# Designing a minibinder against an HTH LytTR-type domain-containing protein

A phenylalanine on a β-strand marks this site on the target, an HTH LytTR-type domain-containing protein. Tyrosines and valines lie nearby, bordered by loops rich in acidic residues.

Target sequence: MILKTEQDLTCRDMEVLIRYAKRNRRLERLITLIKAIDTQIKCNGEDGERLIDASDIYYIESVDKKTFVYLEESVCRTDFRLYQLTDELEHLGFVQISKSCILNINFLESIKTLGNSRMEAALKNGERLHVTRKYLNGIKQALQGGVNI

Starting minibinder, 66 residues: GKEELKQELLAQAKARFAKVDLRAYLLVRYLIEQIMKRPGGESDESIRAEVQSHMDSAAAASAAKQ

Predicted complex (target, then binder):
């Protein structure tokens, strides 16, 4: 893949042009990542309110009826409920993996089967999350949708 | 003072979680920071109890992952 960038001070917003011969799963993943950069979630961080790019989110977890957004080395709280984030972020590679957790599969490194129809998701930062029985079909469909090449 | 209490609680969270479960550490660290930012009037004992409750919950969740 060849990446070219050009500074044009007359641009009002960043432009992305993708040239390709055949539409494939790698292209679809690239488009999803670009859209995720343009999607932001309002969160309460350590120093007050901030907007978090969906592309930076590893996973989202509900703890004691509060919603926490996990980044590479930090966490912040959002006023959104899990079901709202599931609906908003589904098309960006986010999939619910348990009653309390939504995973960004773009940070998934590997997945393995556990006993009793459960799975363990290993993330690129070394964290491991459990995919519970009820949510197996959701993550399987997301992976079949061409995220892994 | 309050800064000494904060550093003590952060050290406890680091000692308990940082090498065992990174996400538990990050969550507990965030919660300690938020608790210590609240307006004054809470006793050190009340703050310790609330933080201890969060650490115990995080430890239980961490153990369930194993």
């Amino acid at each position: 893949m060849i990446l070219k960038t050009e500074q044009d001070l007359t641009c009002r917003d960043m432009e992305v042009l993708i040239r390709y011969a055949k539409r494939n799963r790698r292209l679809e993943r690239l488009i999803t990542l670009i859209k995720a950069i343009d999607t932001q979630i309002k969160c309460n961080g350590e120093d007050g309110e901030r907007l978090i790019d969906a592309s930076d989110i590893y996973y989202i977890e509900s703890v004691d009826k509060k919603t926490f957004v996990y980044l590479e080395e930090s966490v912040c709280r959002t006023d959104f409920r899990l079901y709202q984030l599931t609906d908003e972020l589904e098309h960006l590679g986010f999939v619910q993996i348990s009653k309390s957790c939504i995973l960004n599969i773009n940070f998934l490194e590997s997945i393995k089967t556990l006993g009793n129809s459960r799975m363990e998701a290993a993330l690129k930062n070394g964290e491991r999350l459990h995919v519970t029985r009820k949510y197996l079909n959701g993550i399987k469909q997301a992976l079949q949708g061409g995220v892994n090449i | 003072g309050k800064e000494e209490l904060k550093q003590e609680l952060l050290a406890q969270a680091k000692a308990r979680f940082a090498k065992v479960d990174l996400r538990a550490y990050l969550l507990v660290r965030y919660l300690i920071e938020q608790i210590m930012k609240r307006p004054g009037g809470e006793s050190d004992e009340s703050i310790r109890a609330e933080v201890q409750s969060h650490m115990d919950s995080a430890a239980a969740a961490s153990a369930a992952k194993q």

All structures and effects described here are computed predictions, and none has been confirmed by experiment. Each variant changes one binder residue in the best design so far and is compared with that design.

## Arg23→Val

The binder's Arg23, on its second helix, rests against the target's Tyr59 and Tyr70. With Arg23→Val, is the binder predicted to become less sticky toward the target?

Result: Yes, less sticky in the prediction, so Arg23 stays. The variant cannot be placed reliably on the target. Valine is short and favors helices less than arginine does, and either property could matter.

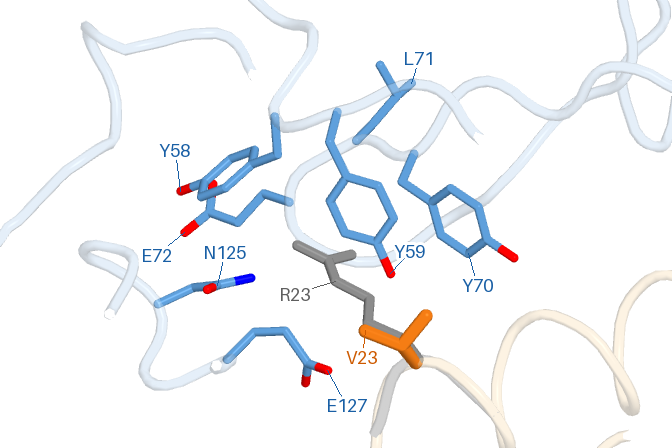
Arg23→Val, laid onto the earlier design's pose, with the old side chain gray, the new one orange and target residues, including Tyr59 and Tyr70, blue. Throughout, dashed lines are the polar contacts of just the one model drawn; the text follows the consensus of the predictions, so the two can differ.

## Leu27→Phe

One helical turn along, the binder's Leu27 touches the target's Phe68. Would Leu27→Phe be a gain or a loss for predicted binding?

Result: A predicted loss, and leucine is kept. No trustworthy binding geometry emerges to explain it, though a rigid ring may fit poorly against Phe68.

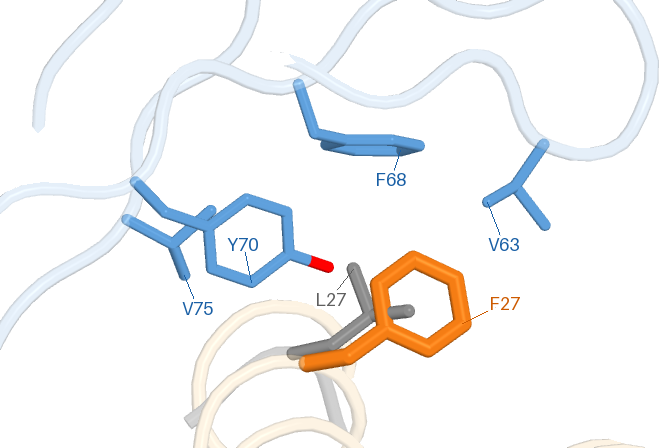
Leu27→Phe beside the target's Val63, Phe68, Tyr70 and Val75.

## Leu26→Gln

Leu26, also on the binder's second helix, lies against the target's loop residues Glu73 and Ser74. Does Leu26→Gln strengthen the binder's modelled hold?

Result: No, modelled binding gets weaker, and Leu26 remains. The variant's placement is uncertain, but a polar amide may be costly to bury where leucine sat.

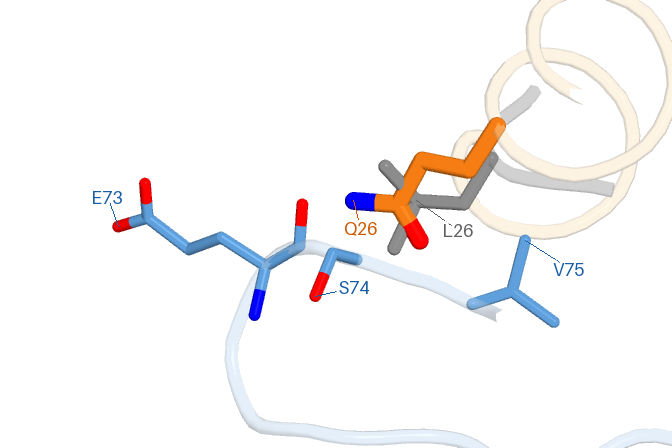
Leu26→Gln near the target's Glu73, Ser74 and Val75.

## Lys65→Arg

Lys65, on the binder's third helix, hydrogen-bonds through its backbone to the target's His130. In your view, is Lys65→Arg a gain or a loss for computed binding?

Result: A computed gain, and Arg65 is carried forward. The arginine only grazes the target's Glu61 and His130, so the contacts do not explain the improvement.

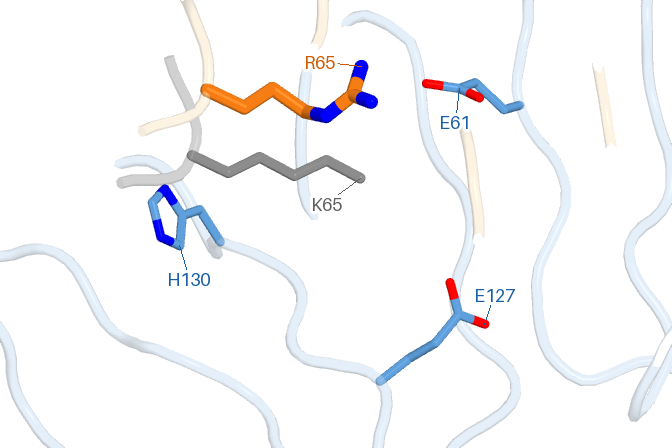
Lys65→Arg with the target's Glu61, Glu127 and His130.

## Leu26→Phe

In the design with Arg65, the binder's Leu26 meets the target's Tyr70 and Val75 as well as Glu73 and Ser74. Is Leu26→Phe expected to strengthen, weaken or preserve binding?

Result: It weakens binding, by the computed estimate, and is dropped. There is no dependable model of the complex, so crowding by the larger ring is only a possibility.

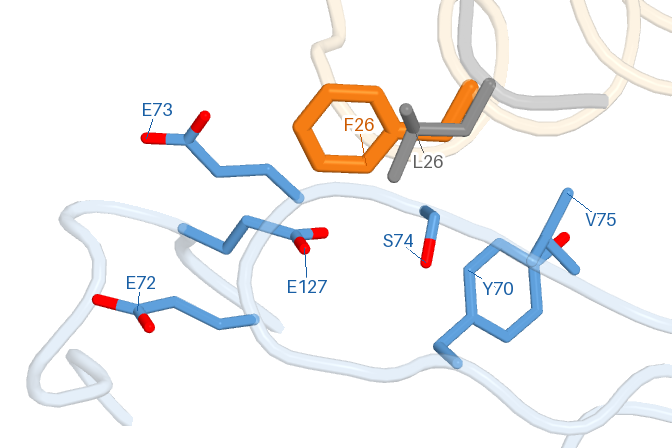
Leu26→Phe among the target's Tyr70, Glu73, Ser74 and Val75.

## Leu22→Lys

Leu22, at the start of the binder's second helix, leans on the target's Glu127. Would swapping the best design so far for the Leu22→Lys variant improve predicted binding?

Result: Yes, a predicted improvement, and Lys22 is adopted. It still touches Glu127, and adds a salt bridge to the target's Glu73 and a hydrogen bond to the backbone of Glu72. Lysine probably suits this acidic patch because its hydrocarbon stem preserves packing while its tip supplies a complementary charge.

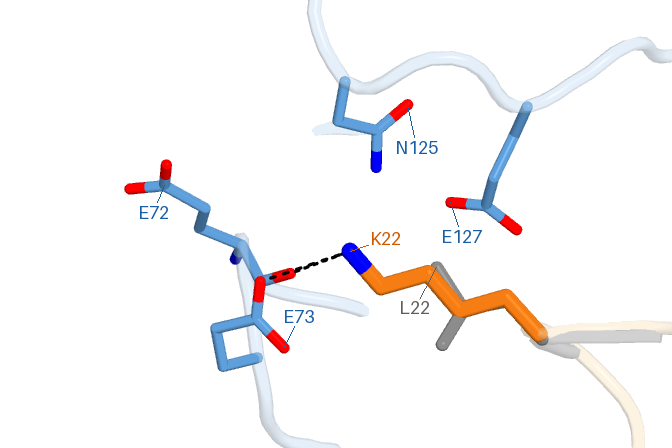
Leu22→Lys near the target's Glu72, Glu73, Asn125 and Glu127.

## Leu26→Val

The binder's Leu26 still nestles against the target's Tyr70, Glu73, Ser74 and Val75. With Leu26→Val, does the modelled binder become less sticky?

Result: Yes, it is modelled as less sticky, so leucine stays. Valine reaches only Ser74 and Val75. The binder's Lys22 also loses its hold on the target's Glu72 backbone and Glu127, and the binder's Arg29 loses a salt bridge to the target's Glu46. New contacts from binder residues Tyr30, Ser57 and Ala61 apparently do not compensate. Valine seems too short to span this patch.

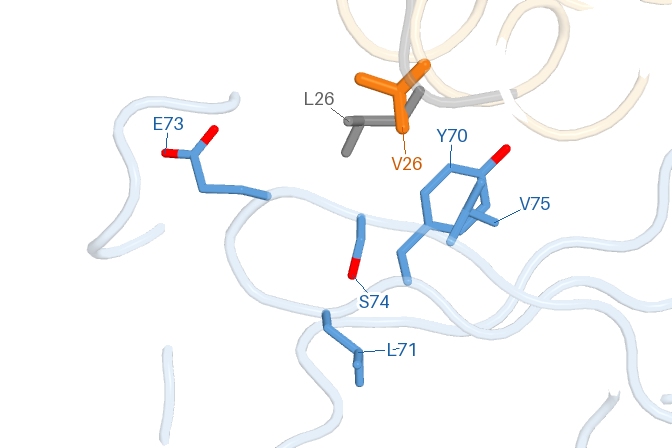
Leu26→Val facing the target's Tyr70, Glu73, Ser74 and Val75.

## Tyr30→Trp

Tyr30, on the binder's second helix, hydrogen-bonds to the backbone of the target's Asn44 and lies across Gly45, Phe68, Val75, Cys76 and Arg77. Would Tyr30→Trp be a predicted gain or loss for binding?

Result: A predicted gain, and Trp30 joins the design. Tryptophan keeps the bond to Asn44 and most of the packing, trading the target's Cys76 for Glu46. Its broader ring plausibly covers this surface more fully while still offering a hydrogen-bond donor.

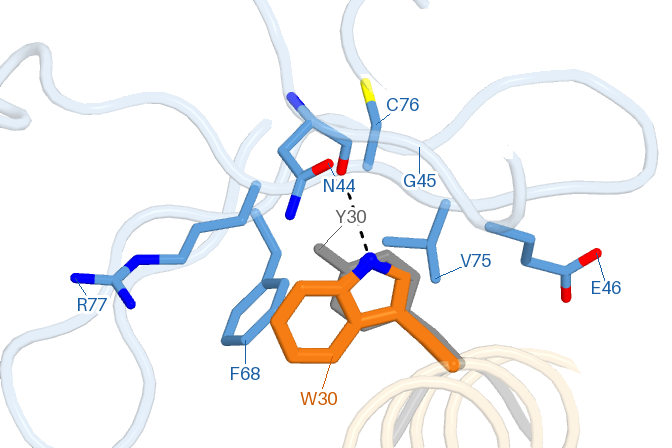
Tyr30→Trp amid the target's Asn44, Gly45, Glu46, Phe68, Val75 and Arg77.

## Trp30→Leu

The binder's Trp30 now bonds to the target's Asn44 backbone and covers Gly45, Glu46, Phe68, Val75 and Arg77. Does Trp30→Leu strengthen the computed hold on the target?

Result: No, computed binding gets far weaker, and Trp30 is retained. Leucine touches much the same surface but has no side-chain donor for Asn44. The binder's Lys22, Leu26 and Arg29 also lose contacts with the target's loop at Glu72 and Glu73, although the binder's Leu31 now reaches Phe68. The site appears to favor a large ring that can hydrogen-bond, but this variant removes both features and cannot separate them.

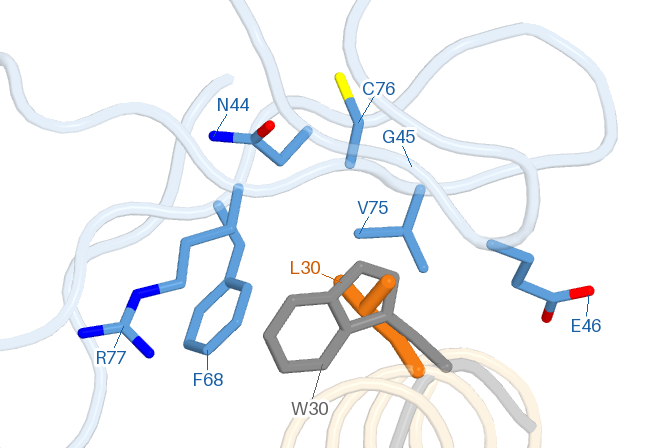
Trp30→Leu with the target's Asn44, Glu46, Phe68, Val75, Cys76 and Arg77.

## Leu26→Phe alongside Lys22 and Trp30

With Lys22 and Trp30 present, the binder's Leu26 continues to touch the target's Tyr70, Glu73, Ser74 and Val75. Would you call Leu26→Phe a gain or a loss for modelled binding in this setting?

Result: A modelled loss, so Leu26 is kept. Phenylalanine meets the same target residues, but the binder's Lys22 gives up its Glu73 salt bridge and Glu72 backbone bond, bonding instead to the backbone of the target's Asn125. The extra bulk may be accommodated at a neighbor's expense.

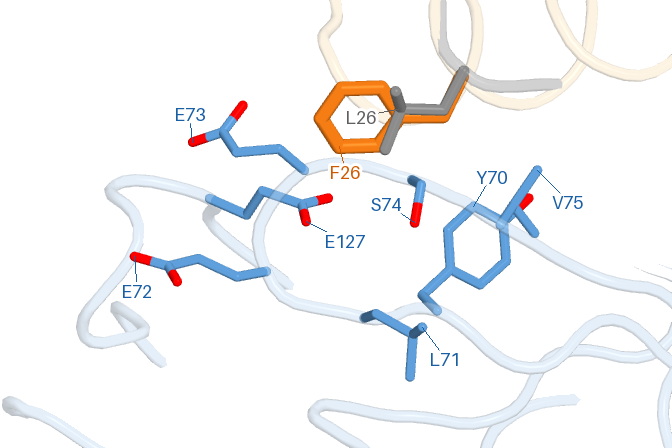
Leu26→Phe next to the target's Tyr70, Glu72, Glu73, Ser74 and Val75.

## Glu33→Lys

Glu33, farther along the binder's second helix, sits against Glu46 in a target loop. What is your best estimate: does Glu33→Lys strengthen, weaken or preserve predicted binding?

Result: It strengthens predicted binding, and Lys33 is carried forward. Lysine stays against Glu46 and forms a salt bridge with it. Replacing like charges with opposite ones is the likely benefit.

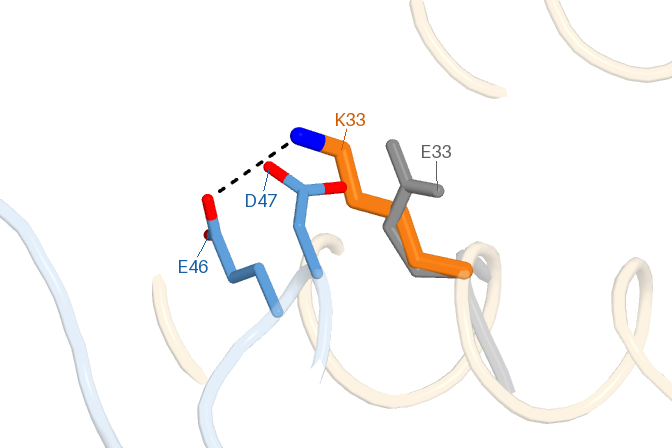
Glu33→Lys beside the target's Glu46 and Asp47.

## Gln34→Asn

The next binder residue, Gln34, just brushes the target's Asn44, Gly45 and Glu46. Would the Gln34→Asn variant be a computed improvement on the best design so far?

Result: No, a computed setback, and Gln34 stays. Asparagine, one methylene shorter, retains only a faint touch on Asn44. Lost reach may contribute, but such light contacts explain little.

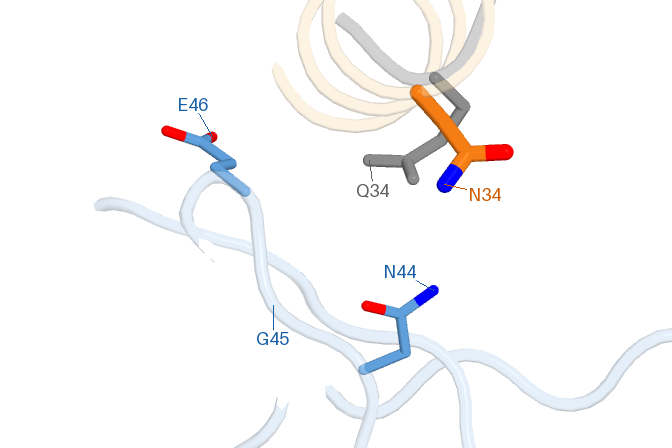
Gln34→Asn near the target's Asn44, Gly45 and Glu46.

## Lys33→Arg

The binder's Lys33 lies against the target's Glu46 in a salt bridge. With Lys33→Arg, is the binder expected to become less sticky?

Result: No, it is expected to be about equally sticky, and Lys33 remains. Arginine keeps the Glu46 interactions and adds a salt bridge to the target's Asp47, while the binder's Gln34 gains a hydrogen bond to the target's Gly45 backbone. Positive charge seems to be what counts, with the extra bonds bringing no evident benefit.

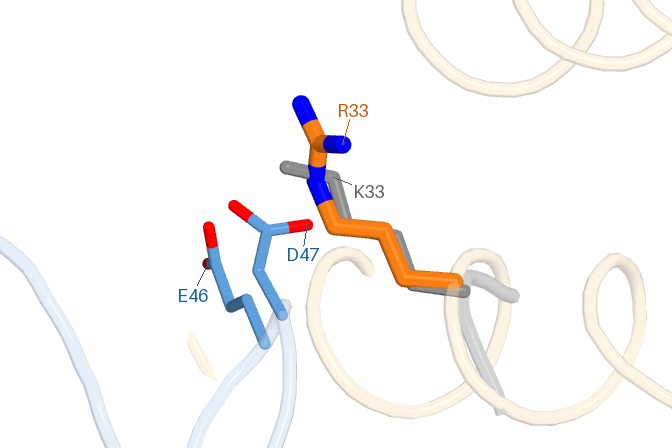
Lys33→Arg with the target's Glu46 and Asp47.

## Arg23→Leu

In the best design so far, the binder's Arg23 forms a salt bridge with the target's Glu61 and rests on Tyr70. Would Arg23→Leu be a gain or a loss for predicted binding?

Result: A large predicted loss, so arginine is kept. Leucine contacts the target's Tyr59, Tyr70 and Glu127 but cannot pair with Glu61. Nonpolar packing appears to be a poor substitute for a long, positive side chain between these acidic residues.

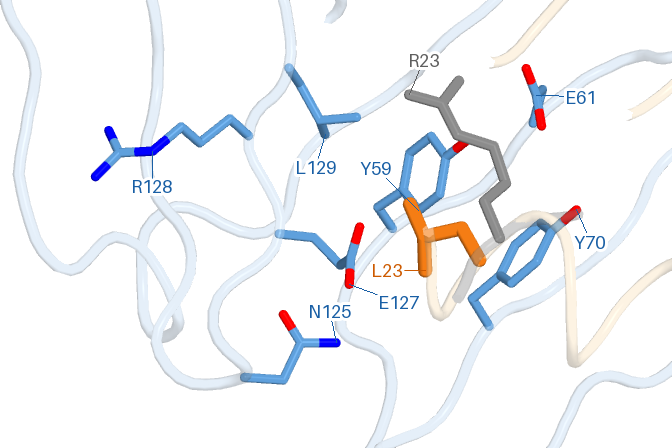
Arg23→Leu among the target's Tyr59, Glu61, Tyr70 and Glu127.

## Leu27→Trp

The binder's Leu27 still sits against the target's Phe68. Does Leu27→Trp strengthen the modelled grip?

Result: No, modelled binding gets weaker, and Leu27 stays. Tryptophan touches the target's Val63 as well as Phe68, so lost contact is not the explanation. Together with the phenylalanine variant, this suggests that aromatic bulk fits less comfortably here than leucine.

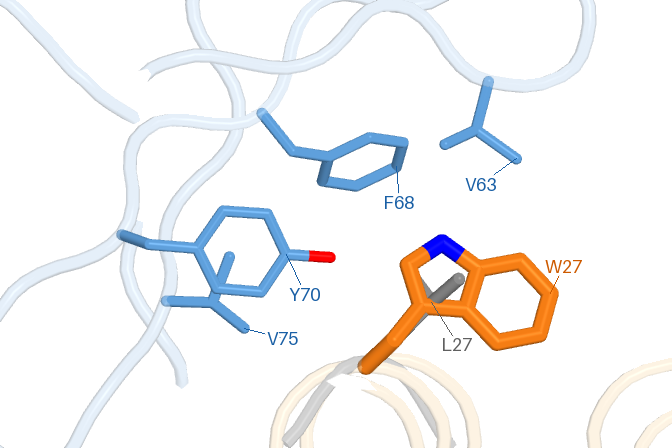
Leu27→Trp facing the target's Val63, Phe68, Tyr70 and Val75.

## Arg23→Val in the updated design

Unlike in the starting design, the binder's Arg23 now pairs with the target's Glu61 while touching Tyr70. In your view, is Arg23→Val a gain or a loss for computed binding here?

Result: A large computed loss, and Arg23 is retained. Valine touches the target's Tyr70 and Glu127, but the salt bridge disappears and the binder's Leu26 loses contact with Tyr70. Since helix-friendly leucine also fares far worse, lost charge and reach are likelier causes than valine's branching alone.

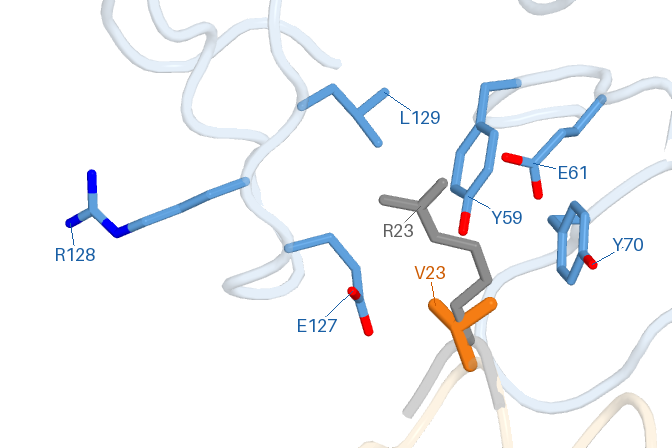
Arg23→Val near the target's Tyr59, Glu61, Tyr70 and Glu127.

## Leu22→Lys + Tyr30→Trp + Glu33→Lys + Lys65→Arg

The best design overall carries these four changes. It is predicted to bind far better than the start, and its interface is modelled with confidence.

Final sequence: GKEELKQELLAQAKARFAKVDKRAYLLVRWLIKQIMKRPGGESDESIRAEVQSHMDSAAAASAARQ

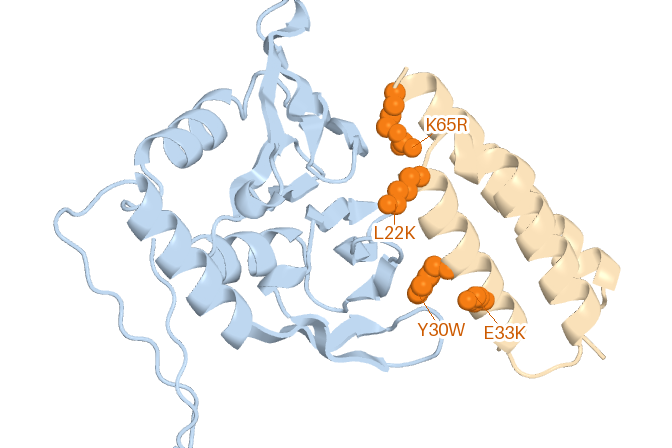
The whole final complex, with the target pale blue, the binder pale orange and the side chains that differ from the start as orange spheres.

## What this target wants from a binder

The predictions favor a helix with a nonpolar center and positive charges on either side. At binder position 30, they prefer a large aromatic side chain that covers the target's Phe68 and Val75 and bonds to the Asn44 backbone, with tryptophan ahead of tyrosine and far ahead of leucine. Positions 26 and 27 do best with leucine.

On one flank, the binder's Lys22 and Arg23 pair with the target's Glu73 and Glu61, respectively. On the other, lysine or arginine at binder position 33 pairs with the target's Glu46, which the binder's unvaried Arg29 and Lys37 also engage. The binder's Gln34 and Arg65 are favored over the alternatives tried, for reasons the contacts leave unclear.

The predictions argue against aromatic rings at binder positions 26 and 27, a shorter or polar side chain at 26, nonpolar residues at 22 and 23, loss of the ring at 30, and negative charge at 33.